The target is the nucleotide modification associated domain-containing protein from Peptoniphilus.

Target sequence, possibly a single domain: MKEIAEKLVKIYEEKNKQYGNSFTELYNELGPISAITQILHKSNRLKALVKTNNIDSIKDTLIDLANYSMMTLQEIEKREQLSKDNTKY

Starting antibody Fv, numbered sequentially along each chain: VH: EVQLVQSGAEVKKPGESLKISCKGSGYTFTTYLIGWVRQMPGKGLEWMGIIFTDFGVTRYSPSFQGQVTISADKSISTAYLQWSSLKASDTAMYYCAREDIDNWAPDFWGQGTLVTVSS VL: DIVMTQSPDSLAVSLGERATINCKSSQSNPYWLSDDQILAWYQQKPGQPPKLLIYWADTRESGVPDRFSGSGSGTDFTLTISSLQAEDVAVYYCQQSNIARYTFGQGTKVEIK

Predicted starting complex, target first:
């Protein structure tokens, strides 16, 4: 479990360096629905890929799905922390 | 059967307001997005914006941000495209299209609404 | 912003011959999407709304004849009509599909030579 989690974090960091923070930008603009629709898309893609037995594509899709889930949780927690900080005053 | 039925053709003068409609039937309206597409006479397709019909969240193309308003009334399965002040350059065919939230492919299009804006 | 460029703008092909339309995007993967090819192809005949032919770059929509096929990845995509029929005379558009950014190509008019 730990090795897979470390691999996922590495992939996340590399993609953020390469593509910027487009996930957060979209989440800021559209709210949680932006994250949900990306998760649903990957889930539907998995359904199609299982029929083809393409293990490499299944693995890539699972990696994306796992990272979208973690990125969504991260957005939720960031906003909870900002809410707490703002009520300090 | 799935249908998107748009309101009828409009002939308007510059400066007038307009709201056109797109009514969905034969499917669960709130599980799809509705997008609006402009086609000027003899020209290609231009995406204007979309609405998440369940939540009312919109996104506009940069070219159309501030130019139109997209809205929906989910109680009657209807999406709208609205101008506060029409210009002659708004003369075009306007299509609505639905898009599955989990496929990201507009799969059904309305018949189009021709809007003519002239003095 | 992403620009979708089709080539050619116009194409004349003899009946029964192959028609090939290319579509190029200015950016690969406009979002954090690793292997998904979020591209669609549409057919539009005069006086009609567009009709979806292909989604996910290579997946045919239900009811679309198997002479239509899509291929490509990254920034380069192709629509192929393996044996052109008279009813295939139309304008064809590629579109990058995503929840937040949709861009159409300028269109390719297909005619019978």
């Amino acid at each position: 479990m730990k090795e897979i989690a470390e691999k996922l974090v590495k992939i996340y960091e590399e993609k953020n360096k390469q593509y910027g923070n487009s996930f957060t930008e979209l989440y800021n603009e559209l709210g949680p629905i932006s994250a949900i629709t990306q998760i649903l898309h990957k889930s539907n893609r998995l359904k199609a890929l299982v029929k083809t037995n393409n293990i490499d594509s299944i693995k890539d899709t699972l990696i994306d799905l796992a990272n979208y889930s973690m990125m969504t949780l991260q957005e939720i927690e960031k906003r909870e922390q900002l809410s707490k900080d703002n009520t300090k005053y | 059967e799935v249908q998107l039925v748009q309101s009828g053709a409009e002939v308007k003068k510059p400066g007038e307001s307009l709201k056109i409609s797109c009514k969905g039937s034969g499917y669960t309206f709130t599980t799809y997005l509705i997008g609006w597409v402009r086609q000027m006479p003899g020209k290609g397709l231009e995406w204007m914006g979309i609405i998440f019909t369940d939540f009312g969240v919109t996104r506009y193309s940069p070219s159309f941000q501030g130019q139109v308003t997209i809205s929906a009334d989910k109680s009657i399965s209807t999406a709208y495209l609205q101008w506060s002040s029409l210009k002659a350059s708004d003369t075009a065919m306007y299509y609505c299209a639905r898009e599955d939230i989990d496929n990201w492919a507009p799969d059904f299009w309305g018949q189009g609404t021709l809007v003519t804006v002239s003095s | 912003d992403i620009v979708m460029t089709q080539s050619p703008d116009s194409l004349a092909v003899s009946l029964g011959e192959r028609a090939t339309i290319n579509c190029k995007s200015s950016q690969s993967n406009p979002y954090w999407l690793s292997d998904d090819q979020i591209l669609a192809w549409y057919q539009q005949k005069p006086g009609q709304p567009p009709k979806l032919l292909i989604y996910w770059a290579d997946t045919r929509e239900s009811g679309v004849p198997d002479r239509f096929s899509g291929s490509g990845s990254g920034t380069d995509f192709t629509l192929t009509i393996s044996s052109l029929q008279a009813e295939d005379v139309a304008v064809y558009y590629c579109q990058q599909s995503n929840i937040a950014r949709y861009t159409f190509g300028q269109g390719t008019k297909v005619e019978i030579k």

Nothing here is measured: all structures and mutational effects are computed predictions.

Mutant 1 combines heavy V57→I in CDR-H2 with light L33→H in CDR-L1 and is predicted to be neutral relative to the starting design, which remains the reference. Heavy I57 rests against target L30 just as the smaller valine does. Light H33 gives up the leucine's packing on target Y68 and only grazes that ring and target K15, Y19, K42 and D64, suggesting that close hydrophobic contact is dispensable here.

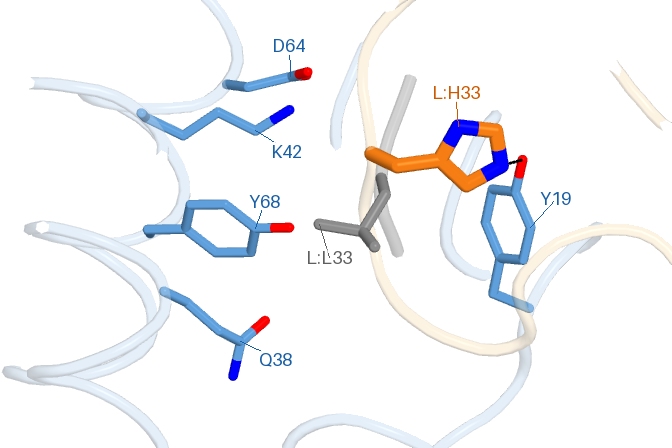
Light L33→H near target Y19, K42, D64 and Y68, with the old side chain in gray, the new one in orange and target residues in blue. Only one of the repeated predictions is pictured each time, with dashes for its possible hydrogen bonds; the discussion ignores those that don't recur across predictions.

Mutant 2, with light L33→N and light S34→D in CDR-L1, is also predicted to be neutral. Light N33 replaces packing with hydrogen bonds, to target K42 and, through its backbone, to target Y68. Light D34 loses the serine's hydrogen bonds to target D64 but forms a salt bridge with target K15 and lies against target Y19. The backbone of light W32 also gains a bond to target S22. Gains and losses appear to cancel, and neither mutation is kept.

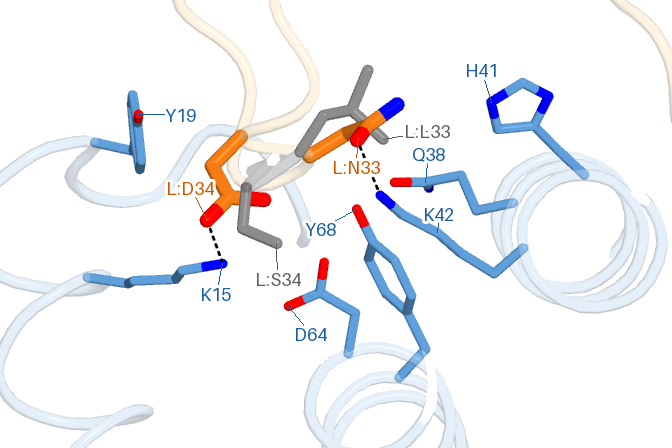
Light L33→N and light S34→D with target K15, Y19, K42, D64 and Y68.

In mutant 3, light W32→F accompanies light S34→D in the same loop, with a neutral predicted effect. The tryptophan lies against target Y12, K15, Y68 and M71. Phenylalanine covers a slightly shifted patch, target Y12, K15, N16, Y19 and M71, and preserves the backbone hydrogen bond to target Y68. Light D34 trades bonding to target D64 for a salt bridge, this time with target K42. A smaller nonpolar ring seems adequate in this combination, but the reference is unchanged.

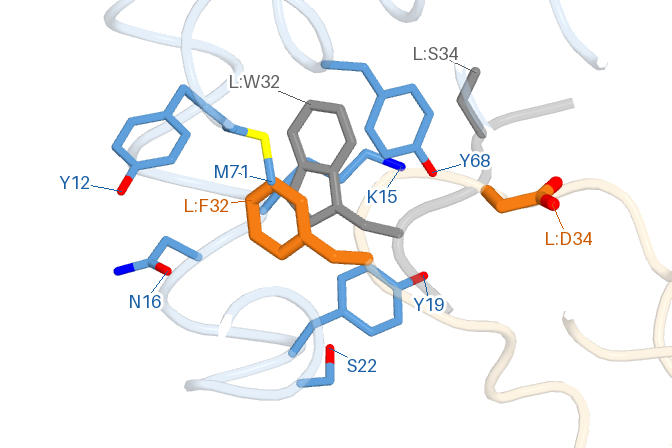
Light W32→F and light S34→D with target Y12, K15, Y19, Y68 and M71.

Mutant 4 pairs heavy N103→Y in CDR-H3 with light W32→Y and is predicted to be deleterious. No reliable arrangement of the complex emerges, so the new contacts are unknown. A bulky ring may not fit where heavy N103 hydrogen-bonds to target N44, or a hydroxyl may suit the patch around target M71 poorly. Both mutations are discarded.

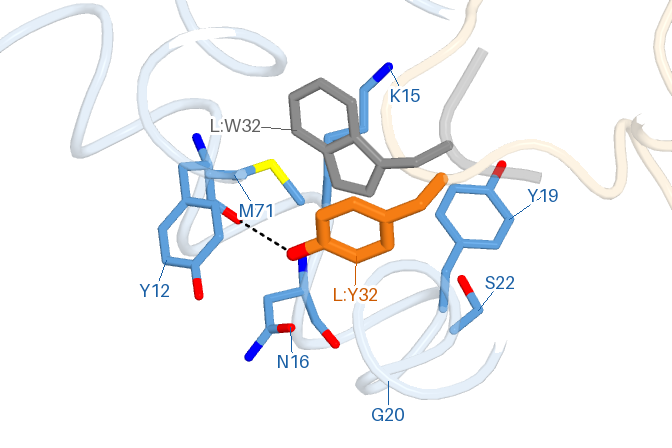
Light W32→Y near target Y12, K15, Y19 and M71.

For mutant 5, heavy F52→Y in CDR-H2 plus light W32→P, the predicted effect is deleterious, and the reference stands. The antibody's placement is too uncertain to interpret. In the reference, heavy F52 makes nonpolar contact with target I33, where a hydroxyl may add little. Proline removes the broad ring of light W32 and restricts the loop backbone, but the two effects cannot be separated.

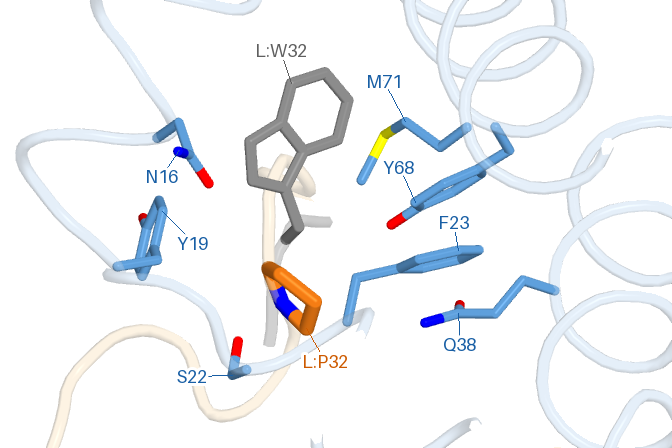
Light W32→P near target Y19, S22, Y68 and M71.

Mutant 6 carries heavy F55→W in CDR-H2 and light S34→Y, a pair predicted to be neutral. Heavy W55 leans on target I33 as phenylalanine does, reaching no new partner despite its size. Light Y34 exchanges hydrogen bonding to target D64 for packing against target K15 and D64. Both sites seem to have room for a larger ring, although neither change is retained.

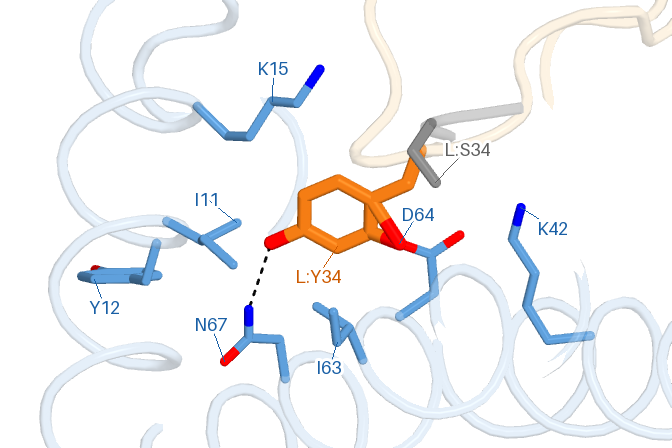
Light S34→Y with target K15, K42, D64 and N67.

Mutant 7 introduces light W32→Y and light D35→K, both in CDR-L1, and is predicted to be deleterious. Light D35 sits near the like-charged target D60, so lysine could in principle relieve repulsion, but there is no dependable structure to show this. The mutation shared with mutant 4 casts suspicion on light Y32 without isolating it. The reference is kept.

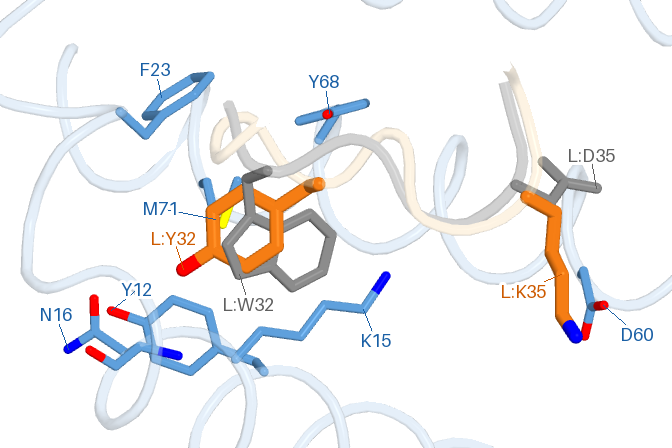
Light W32→Y and light D35→K with target Y12, K15, D60, Y68 and M71.

Heavy W104→Y in CDR-H3 and light W32→P make up mutant 8, which is predicted to be deleterious and is dropped. In the reference, heavy W104 hydrogen-bonds to target T37 and lies across target T37, Q38 and H41. Replacing both tryptophans may disturb separate patches at once, though the resulting model is too uncertain to show which contacts survive.

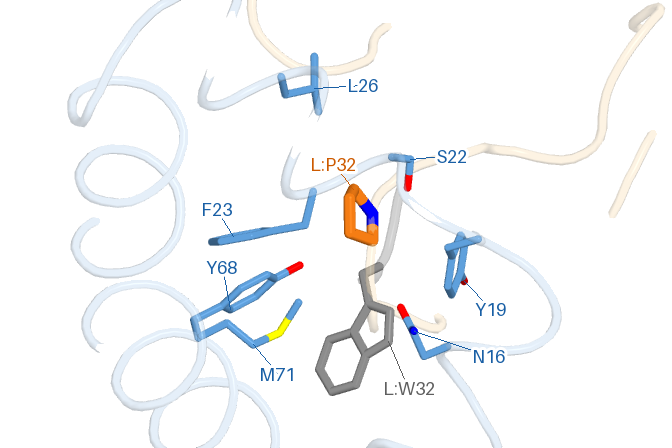
Light W32→P with target Y19, L26, Y68 and M71.

Mutant 9, heavy R59→K in CDR-H2 with heavy I101→R in CDR-H3, likewise has a deleterious predicted effect and is not retained. Heavy R59 forms a salt bridge with target E29 and touches target L30, while heavy I101 meets target L40 and bonds through its backbone to target T37. Lysine may lack the arginine's reach, or a charge may be unwelcome beside target L40. Without a trustworthy mutant structure, both ideas remain conjecture.

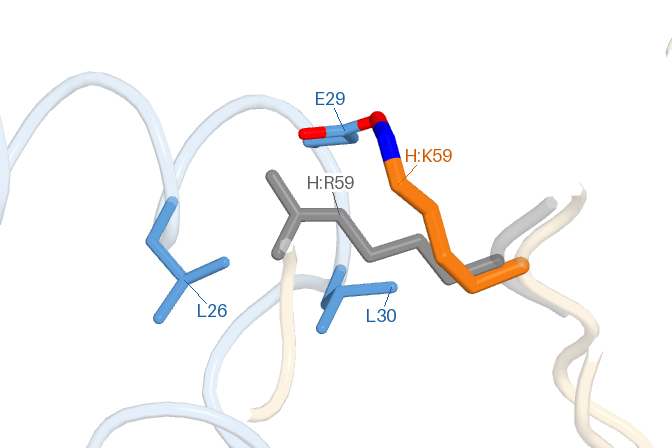
Heavy R59→K beside target L26, E29 and L30.

Mutant 10 joins light W32→P to light S34→E and is predicted to be deleterious, leaving the reference in place. The mutations remove the ring that covers target Y12 and M71 and the hydroxyl that bonds to target D64, and the new contacts cannot be assigned. Light P32 has now fared poorly alongside three different mutations, making it the likelier cause.

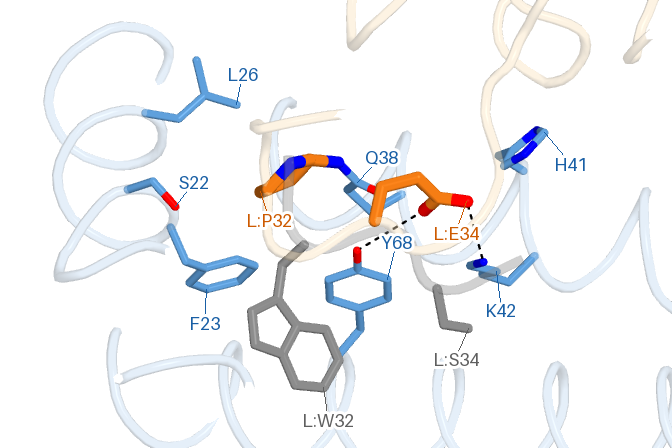
Light W32→P and light S34→E with target S22, H41, K42 and Y68.

With heavy D102→E in CDR-H3 and light S34→E, mutant 11 is predicted to be neutral and is not adopted. The longer heavy E102 preserves packing on target L40 and N44 and the backbone hydrogen bond to target H41. Light E34 bonds to target Y19 instead of target D64. Its tolerance here further implicates the proline in mutant 10.

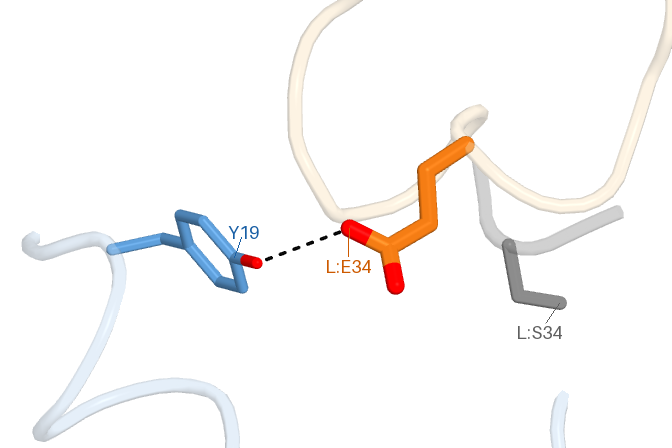
Light S34→E near target Y19, with the old binder superimposed on the new pose.

Mutant 12 contains heavy D102→N and, in CDR-L1, light I38→N; the prediction is again neutral. Heavy N102 loses contact with target L40 but still meets target N44 and keeps its backbone bond to target H41, so a negative charge seems unnecessary. Light N38 hydrogen-bonds to target H41 where isoleucine packs against it, apparently an even exchange. The starting design remains the reference.

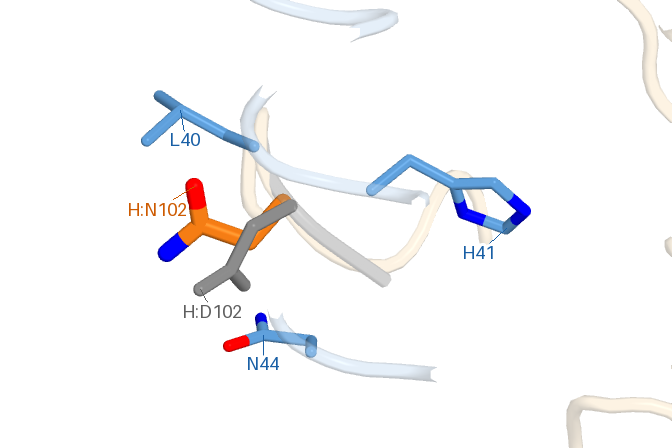
Heavy D102→N with target L40, H41 and N44.

Mutant 13 combines heavy L33→Y in CDR-H1 with heavy W104→R and is predicted to be beneficial. Heavy L33 has no consistent partner, whereas the longer tyrosine reaches target T37 with a hydrogen bond. Heavy R104 abandons the tryptophan's contacts with target T37, Q38 and H41 and merely brushes target N44. Nearby, heavy D102 gains a hydrogen bond to target N44, heavy N103 bonds to target Q38, and heavy R59 adds packing on target L26, while heavy I101 loses its backbone bond to target T37. Tyrosine may take over at target T37 while removal of the bulky indole lets CDR-H3 resettle, but neither mutation can be credited alone. Both enter the new reference.

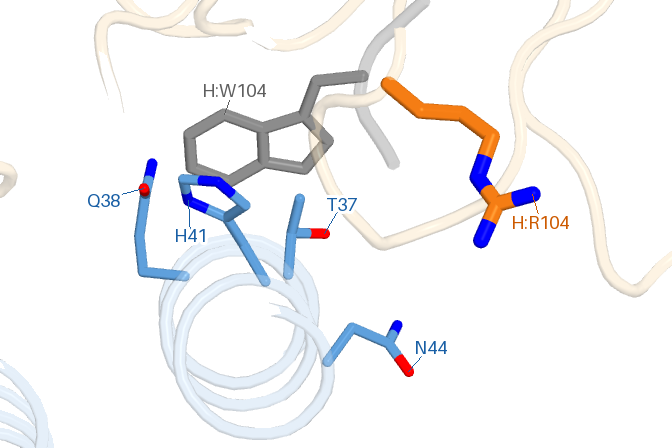
Heavy W104→R with target T37, Q38, H41 and N44.

On this background, mutant 14 adds heavy D102→K and heavy N103→G in CDR-H3, with a beneficial predicted effect. Heavy K102 still lies against target L40, but the aspartate's bond to target N44 gives way to a backbone-to-backbone hydrogen bond with target H41. Heavy G103 loses the asparagine's bond to target Q38 and only skims target H41 and N44. Elsewhere, heavy Y33 settles against target T37, light P30 meets target Y19, and the backbone of light Y31 bonds to target Y68. Light D36 loses its salt bridge to target K42, and light I38 its packing on target H41. Lysine forms no salt bridge, so the gain may reflect a reseating of the loops, perhaps eased by the flexible glycine. This mutant becomes the reference.

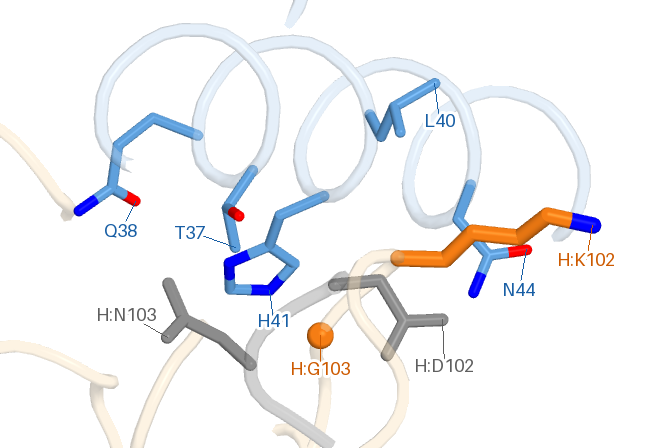
Heavy D102→K and heavy N103→G with target Q38, L40, H41 and N44.

Mutant 15, light W32→M with light N98→Q in CDR-L3, is predicted to be deleterious. In the current reference, light W32 spans target Y12, K15, N16, Y68 and M71 and bonds through its backbone to target Y68. Methionine makes only glancing contact with target H41, K42 and Y68, suggesting that a flexible hydrophobic chain cannot replace the flat ring. The longer light Q98 loses the hydrogen bond to target Q38. Either loss could matter, and neither mutation is kept.

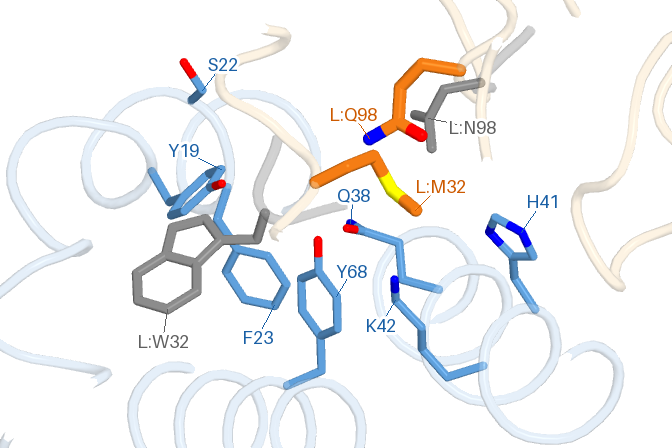
Light W32→M and light N98→Q with target Q38, H41, K42 and Y68.

For mutant 16, light W32→Q with light I99→S in CDR-L3, the predicted effect is strongly deleterious. Light Q32 loses the tryptophan's packing and scarcely reaches target Q38 and Y68. Light S99 forfeits the isoleucine's contacts with target L26, S34 and T37, and neighboring light N98 loses its bond to target Q38. New packing of light L33 on target K15, D64 and N67 does not compensate. Putting smaller polar side chains at both hydrophobic positions plausibly explains the size of the loss. The reference stands.

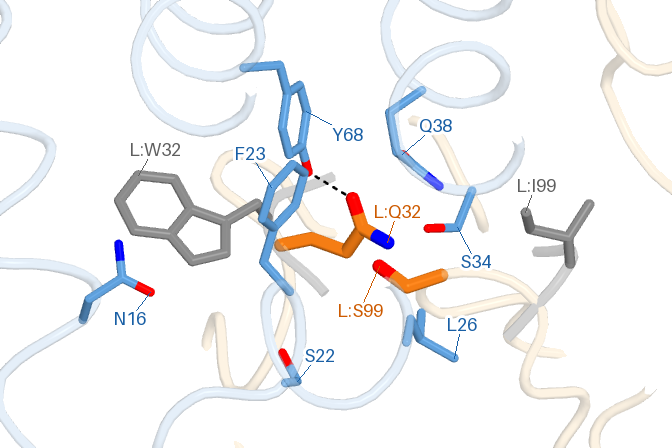
Light W32→Q and light I99→S with target L26, S34, Q38 and Y68.

The best design is mutant 14, carrying heavy L33→Y, D102→K, N103→G and W104→R with an unchanged light chain. It is predicted to be far better than the start, with moderate confidence in the modelled interface.

Final sequence: VH: EVQLVQSGAEVKKPGESLKISCKGSGYTFTTYYIGWVRQMPGKGLEWMGIIFTDFGVTRYSPSFQGQVTISADKSISTAYLQWSSLKASDTAMYYCAREDIKGRAPDFWGQGTLVTVSS VL: DIVMTQSPDSLAVSLGERATINCKSSQSNPYWLSDDQILAWYQQKPGQPPKLLIYWADTRESGVPDRFSGSGSGTDFTLTISSLQAEDVAVYYCQQSNIARYTFGQGTKVEIK

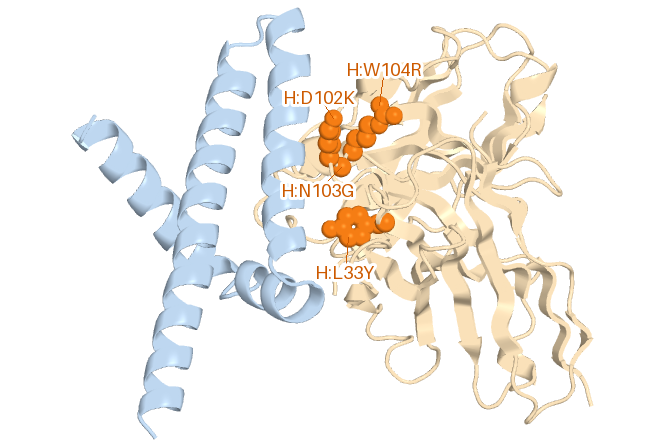
The whole final complex, with the target in pale blue, the binder in pale orange and side chains that differ from the start as orange spheres.

Against this helical surface, the predictions favor a broad, largely nonpolar ring at light 32 to cover target Y12, K15, Y68 and M71. They also favor keeping the short amide of light N98 for target Q38 and the hydrophobic light I99 for target L26. On the heavy chain, they favor two pairs around target T37 to N44: hydrogen-bonding Y33 with R104, and long K102 with small G103. The final model also places heavy F52 and F55 on target I33, heavy I101 on target L40, positively charged heavy R59 at target E29 and light W56 on target H41, although none is tested alone. Light 33 and 34 accept varied side chains in the starting design without gain. Changes to avoid, all seen only in pairs, are proline, tyrosine, methionine or glutamine at light 32, especially glutamine together with light I99→S, and heavy R59→K combined with heavy I101→R.